Design review of a minibinder against UPF0102 protein DD412_04660

A tryptophan on a helix, with leucines and phenylalanines on the neighbouring turns, marked the binding site on UPF0102 protein DD412_04660 from Alphaproteobacteria.

Target sequence: MAISNLKTKQKYEQKGRFAERWAALFLQLKGYKILKRRYQNPLGEIDLILQKGRSIIFCEVKARRSLKTGLEAFSPHQQRRITNGARHFQTRHPAFQSYDYRFDYLIVYGWRCHHLKNAWQ

Starting minibinder, 94 residues: MSRRYAEYYAKNATPEERRRGREMLREIRRRLREELGGEGVDVRFTPEEEALIGQMARHANPRVVVAWLVLALKHPSREEFHAALEEQLAELEQ

Predicted structure:
């Protein structure tokens, strides 16, 4: 049991790291610039912080088996944490203070991405 | 789909732009072999795939395109790889 569970957890962690890399590359090819990966702040972690033009985008990346389960995993609690973390980012980066801020959700399922722009306020 | 992009390039590219495009694709292939080196991976692309990759490289940093290709070539079937190229390019228009 212990050996089998460890292998499963290791595969899970590898899939999470792949999904985050794939999401980042998907967004970079769409013209987004990565400002931060796994941005640590007092309320937790923001998966990706991006820039496109004069917009700063805070993006949650969710890896799931399907688009449907990715959409179902959308959490108001996570949204609030990221919104508060964005405020923390603002105070520490005054150069971006005049930029428009946006919150996006990106679902990775298999090799596909589904990108929801302006997914929450 | 790739016919549309190839026709646009053929009508609008100067000889110098075509030469730079071929050089860019050679550089992309060289870097892919370096990243996948010793694995025996055939990094040849169909003309349609080359057109799509070239289009991506005109809109994004070539090093990002290579990083994307390294992952794309390791995981999906060839059909999924081609679909991923087309989907990524469709996203550039949005």
């Amino acid at each position: 049991m212990a050996i089998s569970n460890l292998k499963t957890k290791q595969k899970y962690e590898q899939k999470g790291r792949f999904a985050e890399r794939w999401a980042a590359l998907f967004l970079q090819l769409k013209g987004y610039k990565i400002l931060k990966r796994r941005y640590q702040n007092p309320l937790g972690e923001i998966d990706l912080i991006l820039q496109k033009g004069r917009s700063i985008i805070f993006c949650e990346v969710k890896a799931r088996r399907s688009l449907k389960t990715g959409l179902e995993a959308f959490s108001p609690h996570q949204q609030r944490r990221i919104t508060n973390g964005a405020r923390h980012f603002q105070t520490r980066h005054p150069a971006f203070q005049s930029y428009d801020y946006r919150f996006d959700y990106l679902i990775v399922y298999g090799w596909r991405c589904h990108h929801l722009k302006n997914a929450w306020q | 789909m790739s016919r549309r992009y190839a026709e646009y390039y053929a009508k609008n590219a100067t000889p110098e732009e075509r030469r730079r495009g071929r050089e860019m694709l050679r550089e992309i292939r060289r870097r892919l072999r370096e990243e996948l080196g010793g694995e025996g991976v055939d990094v040849r692309f169909t003309p349609e795939e080359e057109a799509l990759i070239g289009q991506m490289a005109r809109h994004a940093n070539p090093r990002v395109v290579v990083a994307w290709l390294v992952l794309a070539l390791k995981h999906p079937s060839r059909e999924e790889f081609h679909a991923a190229l087309e989907e990524q390019l469709a996203e550039l228009e949005q």

The binder's fourth helix lay against that tryptophan, Trp22, and the target's Leu25 and Leu29. Its fifth helix reached target Phe26, Lys30, Trp111 and Arg112. All structures and outcomes here were computed, not measured. Each design mutated the reference, meaning the best binder so far, and was compared with it.

1. Trp68 to Leu and Glu87 to Asp shortened two side chains of the starting binder. Trp68 had rested on target Trp22 and Leu29, and Glu87 had formed a salt bridge with target Arg112. Predicted affinity decreased sharply, and no reliable complex emerged. Leucine may have covered too little hydrophobic surface, or aspartate may have fallen short of the arginine.

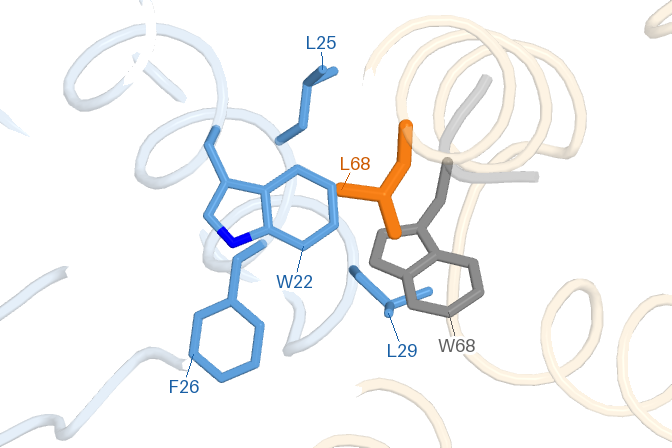
Trp68 to Leu beside target Trp22, Leu25 and Leu29, with the old side chain gray, the new one orange and target residues blue. Dashes in these pictures mark polar contacts in a single prediction; the text counts only contacts that most of the models share.

2. This design combined Ala67 to Val, Glu87 to Phe, Leu92 to Ser and Gln94 to Asn. Ala67 had touched target Leu25 and Glu87 had paired with Arg112, while Leu92 had only grazed target Leu29 and Lys30, and Gln94 target Lys117. It was expected to be a much weaker binder and could not be placed with confidence. Removing the salt bridge was one plausible cause among several.

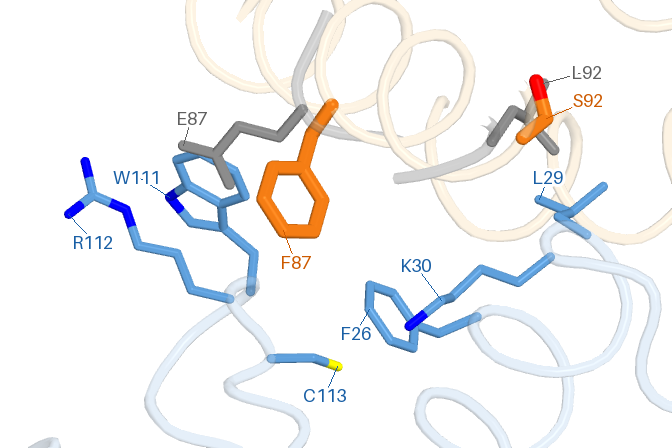
Glu87 to Phe and Leu92 to Ser, overlaid on the reference pose near target Leu29, Lys30 and Arg112.

3. Ala67 to Ile, Trp68 to Phe and Ala72 to Leu reshaped the surface that met target Trp22, Leu25 and Leu29. Glu91 to Arg replaced an acid that had touched target Phe26 and paired with Lys30. Predicted affinity fell steeply, leaving the binding mode uncertain. The enlarged alanine positions may have crowded the helices, and arginine may have repelled the target's lysine.

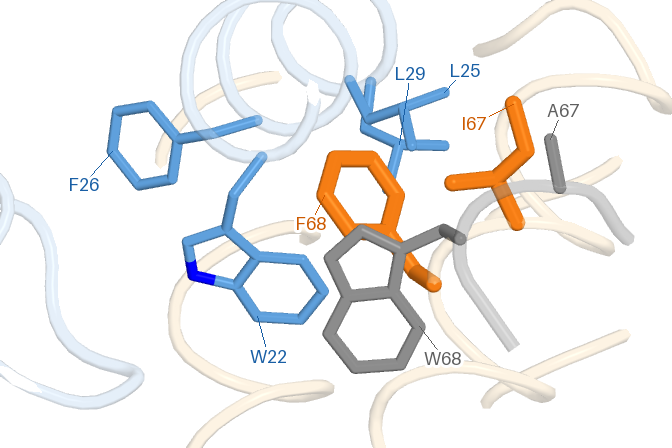
Ala67 to Ile and Trp68 to Phe, overlaid on the reference pose near target Trp22, Leu25 and Leu29.

4. The mutations were Ala60 to Arg, Val64 to Ile, Glu87 to Gln and Gln88 to Asn. Ala60, Val64 and Gln88 had all bordered target Leu29, and Glu87 had paired with Arg112. A much weaker binder was predicted, with no dependable structure of the complex. Neutralizing the acid or disturbing the fit around Leu29 could each have contributed.

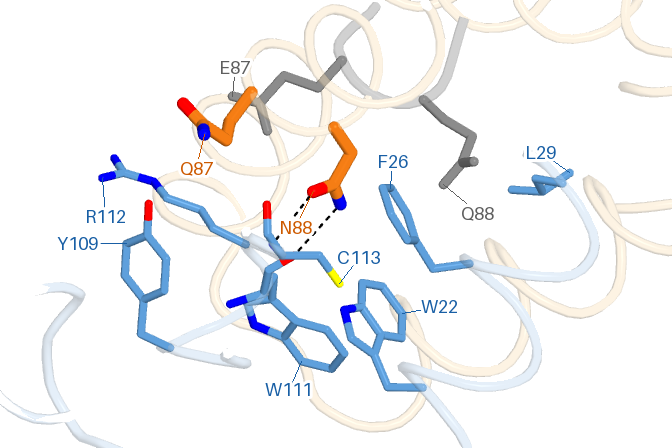
Gln88 to Asn and Glu87 to Gln with target Phe26, Leu29, Trp111 and Arg112.

5. Gln88 to Glu and Glu91 to Phe moved a negative charge along the fifth helix. Gln88 had lain against target Phe26 and Leu29, and Glu91 against Phe26 and its salt-bridge partner Lys30. Predicted affinity decreased greatly, and the new contacts could not be trusted. The charge had probably left a helpful partner for hydrophobic surroundings, where shedding water is costly.

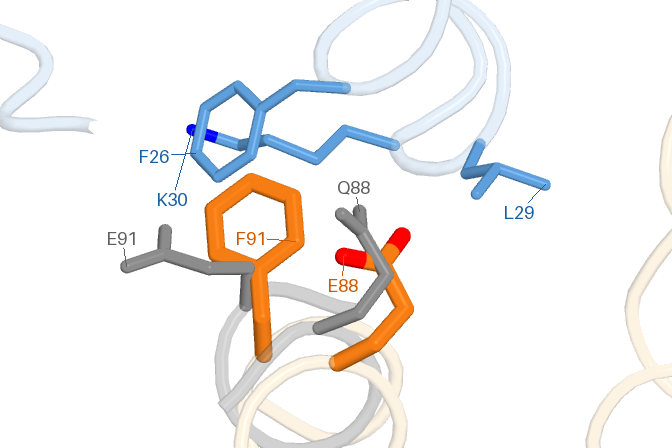
Glu91 to Phe and Gln88 to Glu, overlaid on the reference pose near target Phe26, Leu29 and Lys30.

6. His75 to Phe and Gln88 to Met replaced two polar residues. His75 had brushed target Phe18, and Gln88 had met Phe26 and Leu29. The design was expected to be a stronger binder and became the reference, carrying both mutations forward. Phe75 settled against target Trp22 and Trp111, Met88 kept the glutamine's partners, and binder Leu92 closed onto Leu29. Nonpolar side chains likely suited these oily patches better, though neither mutation was tested alone.

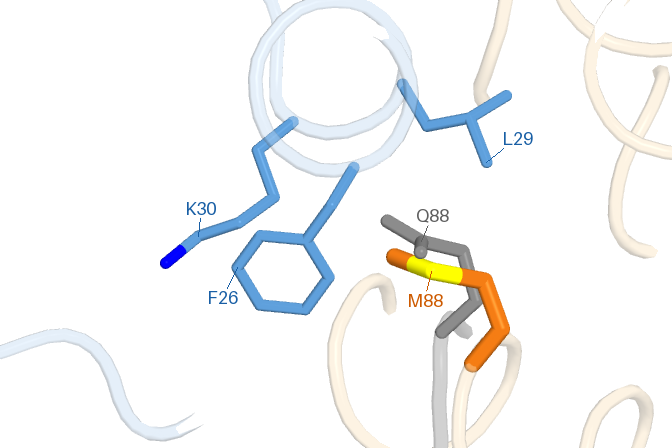
Gln88 to Met with target Phe26, Leu29 and Lys30.

7. Trp68 to Tyr and Phe75 to Tyr changed two rings that had both touched target Trp22. Trp68 had also covered target Leu25 and Leu29, and Phe75 had reached Trp111. Predicted affinity dropped a long way, and the binder had no reliable placement. A smaller, more polar ring at position 68 may have fitted the leucines poorly, but its effect could not be separated from that of Tyr75.

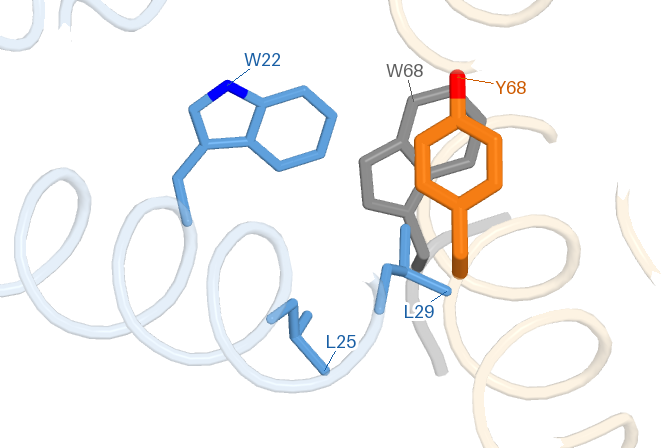
Trp68 to Tyr, overlaid on the reference pose near target Trp22, Leu25 and Leu29.

8. Ala83 to Gly and Glu87 to Lys altered two residues that had leaned on target Trp111, with Glu87 also bridging to Arg112. The result was expected to be a far weaker binder. Gly83 scarcely reached the tryptophan, and Lys87 put a positive charge close to the arginine. Repulsion was a likely cause, perhaps compounded by glycine's missing methyl group and its tendency to loosen helices.

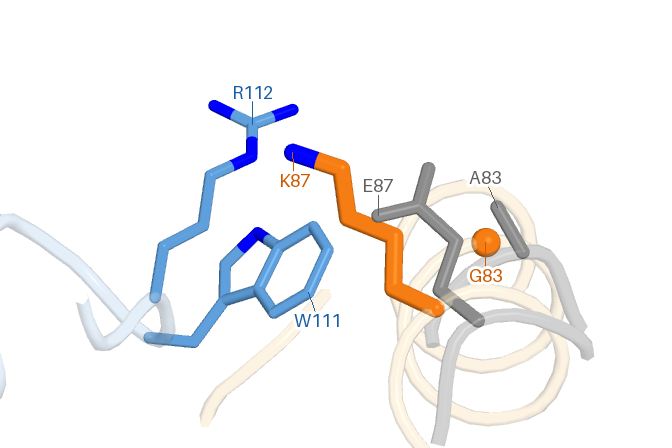
Glu87 to Lys and Ala83 to Gly near target Trp111 and Arg112, with the old binder overlaid on the new pose.

9. Trp68 to Leu and Phe75 to Tyr came with Glu91 to Met and Leu92 to Asp. The two rings had flanked target Trp22, Glu91 had paired with target Lys30, and Leu92 had touched Leu29 and Lys30. Predicted affinity decreased heavily, with no trustworthy complex to inspect. Giving up the large indole, a salt bridge and a hydrophobic contact together may have been too costly.

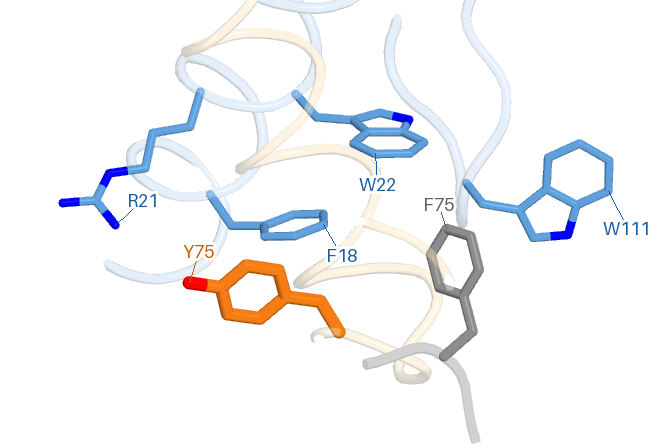
Phe75 to Tyr, overlaid on the reference pose near target Phe18, Trp22 and Trp111.

10. This design carried Lys74 to Ala, Phe75 to Tyr, Pro76 to Leu and Ala83 to Asp. Lys74 and Pro76 had made no steady contact, Phe75 had met target Trp22 and Trp111, and Ala83 had touched Trp111. Predicted affinity increased, and all four mutations passed into the new reference. Leu76 took over the two target tryptophans, while Tyr75 moved to target Tyr12 and Phe18. Asp83 stayed on Trp111, Ala74 grazed target Thr8, and binder Glu35 gained a salt bridge with target Arg21. The benefit plausibly came from this broader interface, although no single mutation could be credited.

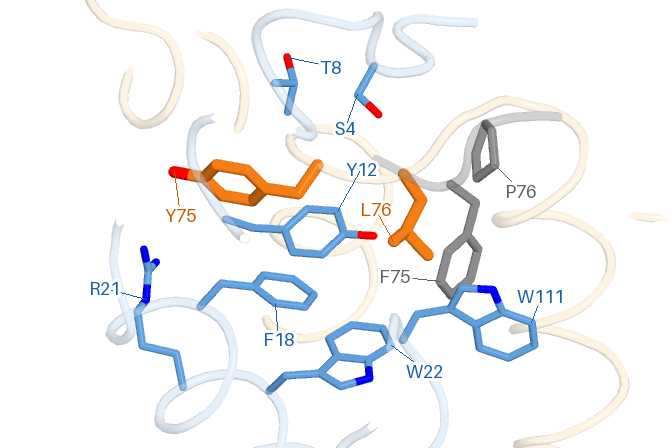
Phe75 to Tyr and Pro76 to Leu near target Tyr12, Phe18, Trp22 and Trp111, with the old binder overlaid on the new pose.

11. Val65 to Ile, Ala72 to Trp, Met88 to Trp and Glu91 to Val were made together. On the target, Val65 had touched Leu29, Ala72 had faced Trp22, Met88 had covered Phe26 and Leu29, and Glu91 had paired with Lys30. The design was expected to bind much more weakly, and its position was unresolved. Two added tryptophans may have overfilled a close interface, and valine could not supply the salt bridge.

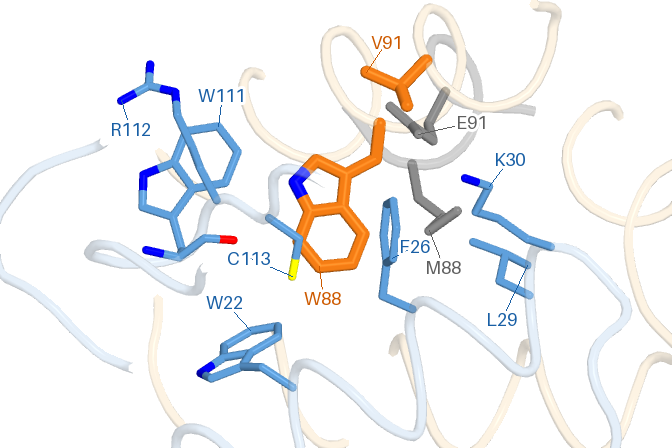
Met88 to Trp and Glu91 to Val with target Trp22, Phe26, Leu29 and Lys30.

12. Leu32 to Ser and Arg44 to Ala, at positions without steady target contact, accompanied Val64 to Ile and Leu76 to Tyr. Val64 had met target Gln28 and Leu29, and Leu76 target Trp22 and Trp111. Predicted affinity decreased. Both positions kept their partners, and Tyr76 added target Phe18 and Gly110, hydrogen bonding to the glycine's backbone. Binder Tyr75 reached target Lys9 and hydrogen bonded to Glu13, while binder Leu92 lost Lys30. These mostly added contacts did not explain the decline.

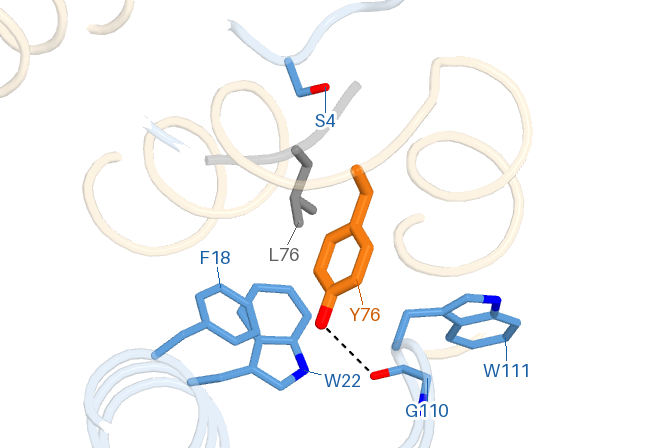
Leu76 to Tyr with target Phe18, Trp22, Gly110 and Trp111.

13. Glu80 to Trp and Asp83 to Phe exchanged two acids lying against target Trp111 for aromatics. Predicted affinity was essentially unchanged, and the reference was kept. Both rings touched Trp111, and the binder shifted on the target. This edge of the site was perhaps open enough to accept varied side chains without rewarding extra bulk.

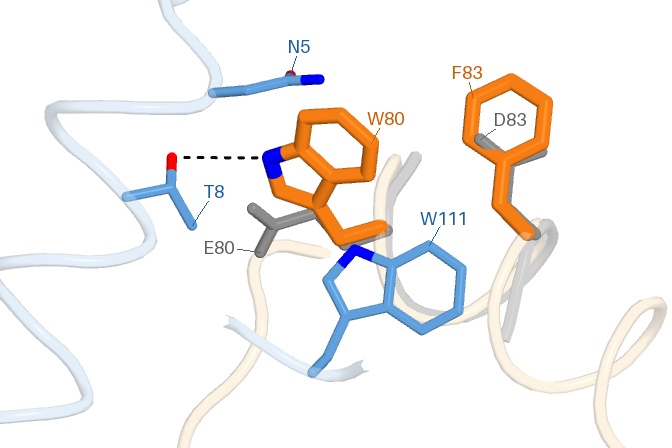
Glu80 to Trp and Asp83 to Phe near target Asn5, Thr8 and Trp111, with the old binder overlaid on the new pose.

14. Asp42 to Glu joined Val64 to Phe, Leu71 to Phe and Glu91 to Phe. On the target, Asp42 had brushed Met1, Val64 had met Gln28 and Leu29, Leu71 had nestled among Phe18, Arg21, Trp22 and Leu25, and Glu91 had paired with Lys30. A far weaker binder was expected. Glu42 and Phe71 kept the old partners, but Phe64 retained only Gln28 and Phe91 only Phe26. Binder Ala60 lost Leu29, Leu92 lost Lys30, and the Glu35 salt bridge disappeared. The rings may have pried the helices apart, adding to the cost of the missing acid at position 91.

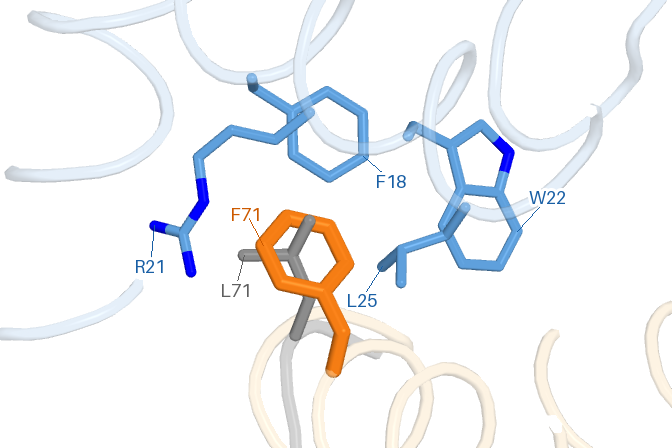
Leu71 to Phe with target Phe18, Arg21, Trp22 and Leu25.

15. The mutations were Glu35 to Phe, Val64 to Tyr, Phe81 to His and Asp83 to Glu. Glu35 had paired with target Arg21, Val64 had touched target Gln28 and Leu29, and Asp83 target Trp111, while Phe81 had no steady partner there. Predicted affinity decreased sharply, and no credible complex was obtained. The removed salt bridge, crowding at position 64 or disruption of the binder's own packing by His81 might have been responsible.

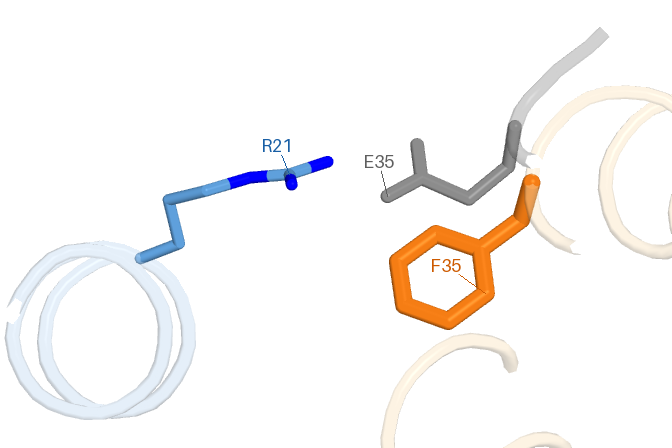
Glu35 to Phe, overlaid on the reference pose near target Arg21.

16. Ala60 to Val and Tyr75 to Thr introduced two branched side chains. Ala60 had touched target Leu29, and Tyr75 had lain on target Tyr12 and Phe18. The design was expected to be a weaker binder. Both new residues kept those partners, but binder Glu35, Val65 and Leu92 parted from target Arg21, Leu29 and Lys30, respectively. These scattered losses suggested that the binder sat slightly differently.

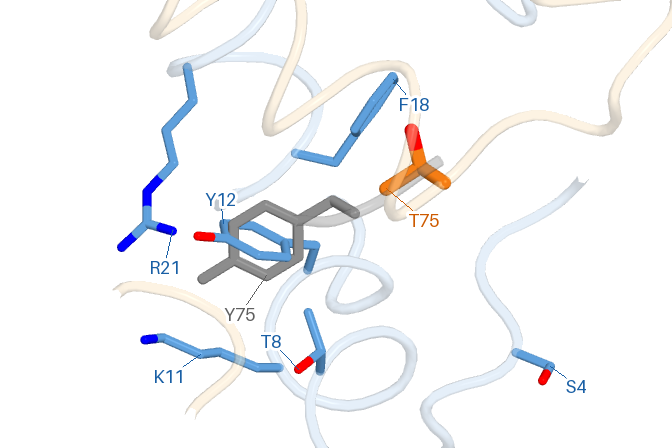
Tyr75 to Thr with target Tyr12, Phe18 and Arg21.

Design 10 was the best overall and was expected to be a much stronger binder than the start, with a confidently modelled interface. It carried Lys74 to Ala, His75 to Tyr, Pro76 to Leu, Ala83 to Asp and Gln88 to Met.

Final sequence: MSRRYAEYYAKNATPEERRRGREMLREIRRRLREELGGEGVDVRFTPEEEALIGQMARHANPRVVVAWLVLALAYLSREEFHDALEEMLAELEQ

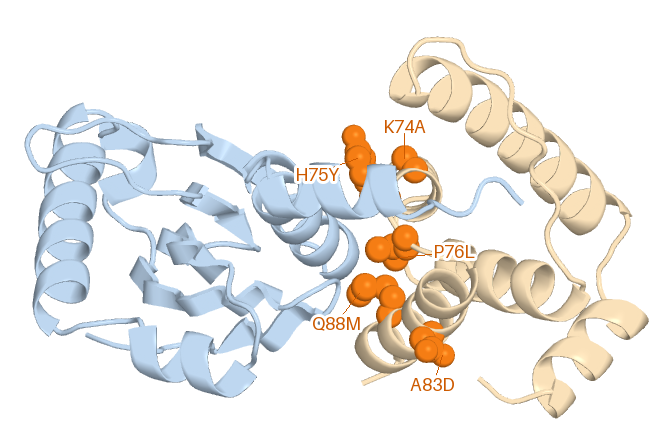
The whole final complex, with the target pale blue, the binder pale orange and side chains that differ from the start as orange spheres.

The predictions favored a close hydrophobic fit along target Phe18, Trp22, Leu25, Phe26 and Leu29. The binder supplied it with a large indole at Trp68, aliphatic side chains at Leu71, Met88 and Leu92, and compact ones at Ala60, Val64, Ala67 and Ala72. They also favored extending that surface, with an aromatic at position 75 toward target Tyr12 and a leucine at 76 against target Trp22 and Trp111. Around it, binder Glu35, Glu87 and Glu91 matched target Arg21, Arg112 and Lys30, while positions 80 and 83 accepted acids or aromatics.

Predicted affinity decreased in every design that replaced Trp68, changed one of those three glutamates or enlarged one of the four compact residues. Because mutations always came in groups, these were patterns to avoid, with the cost of each single change still unknown.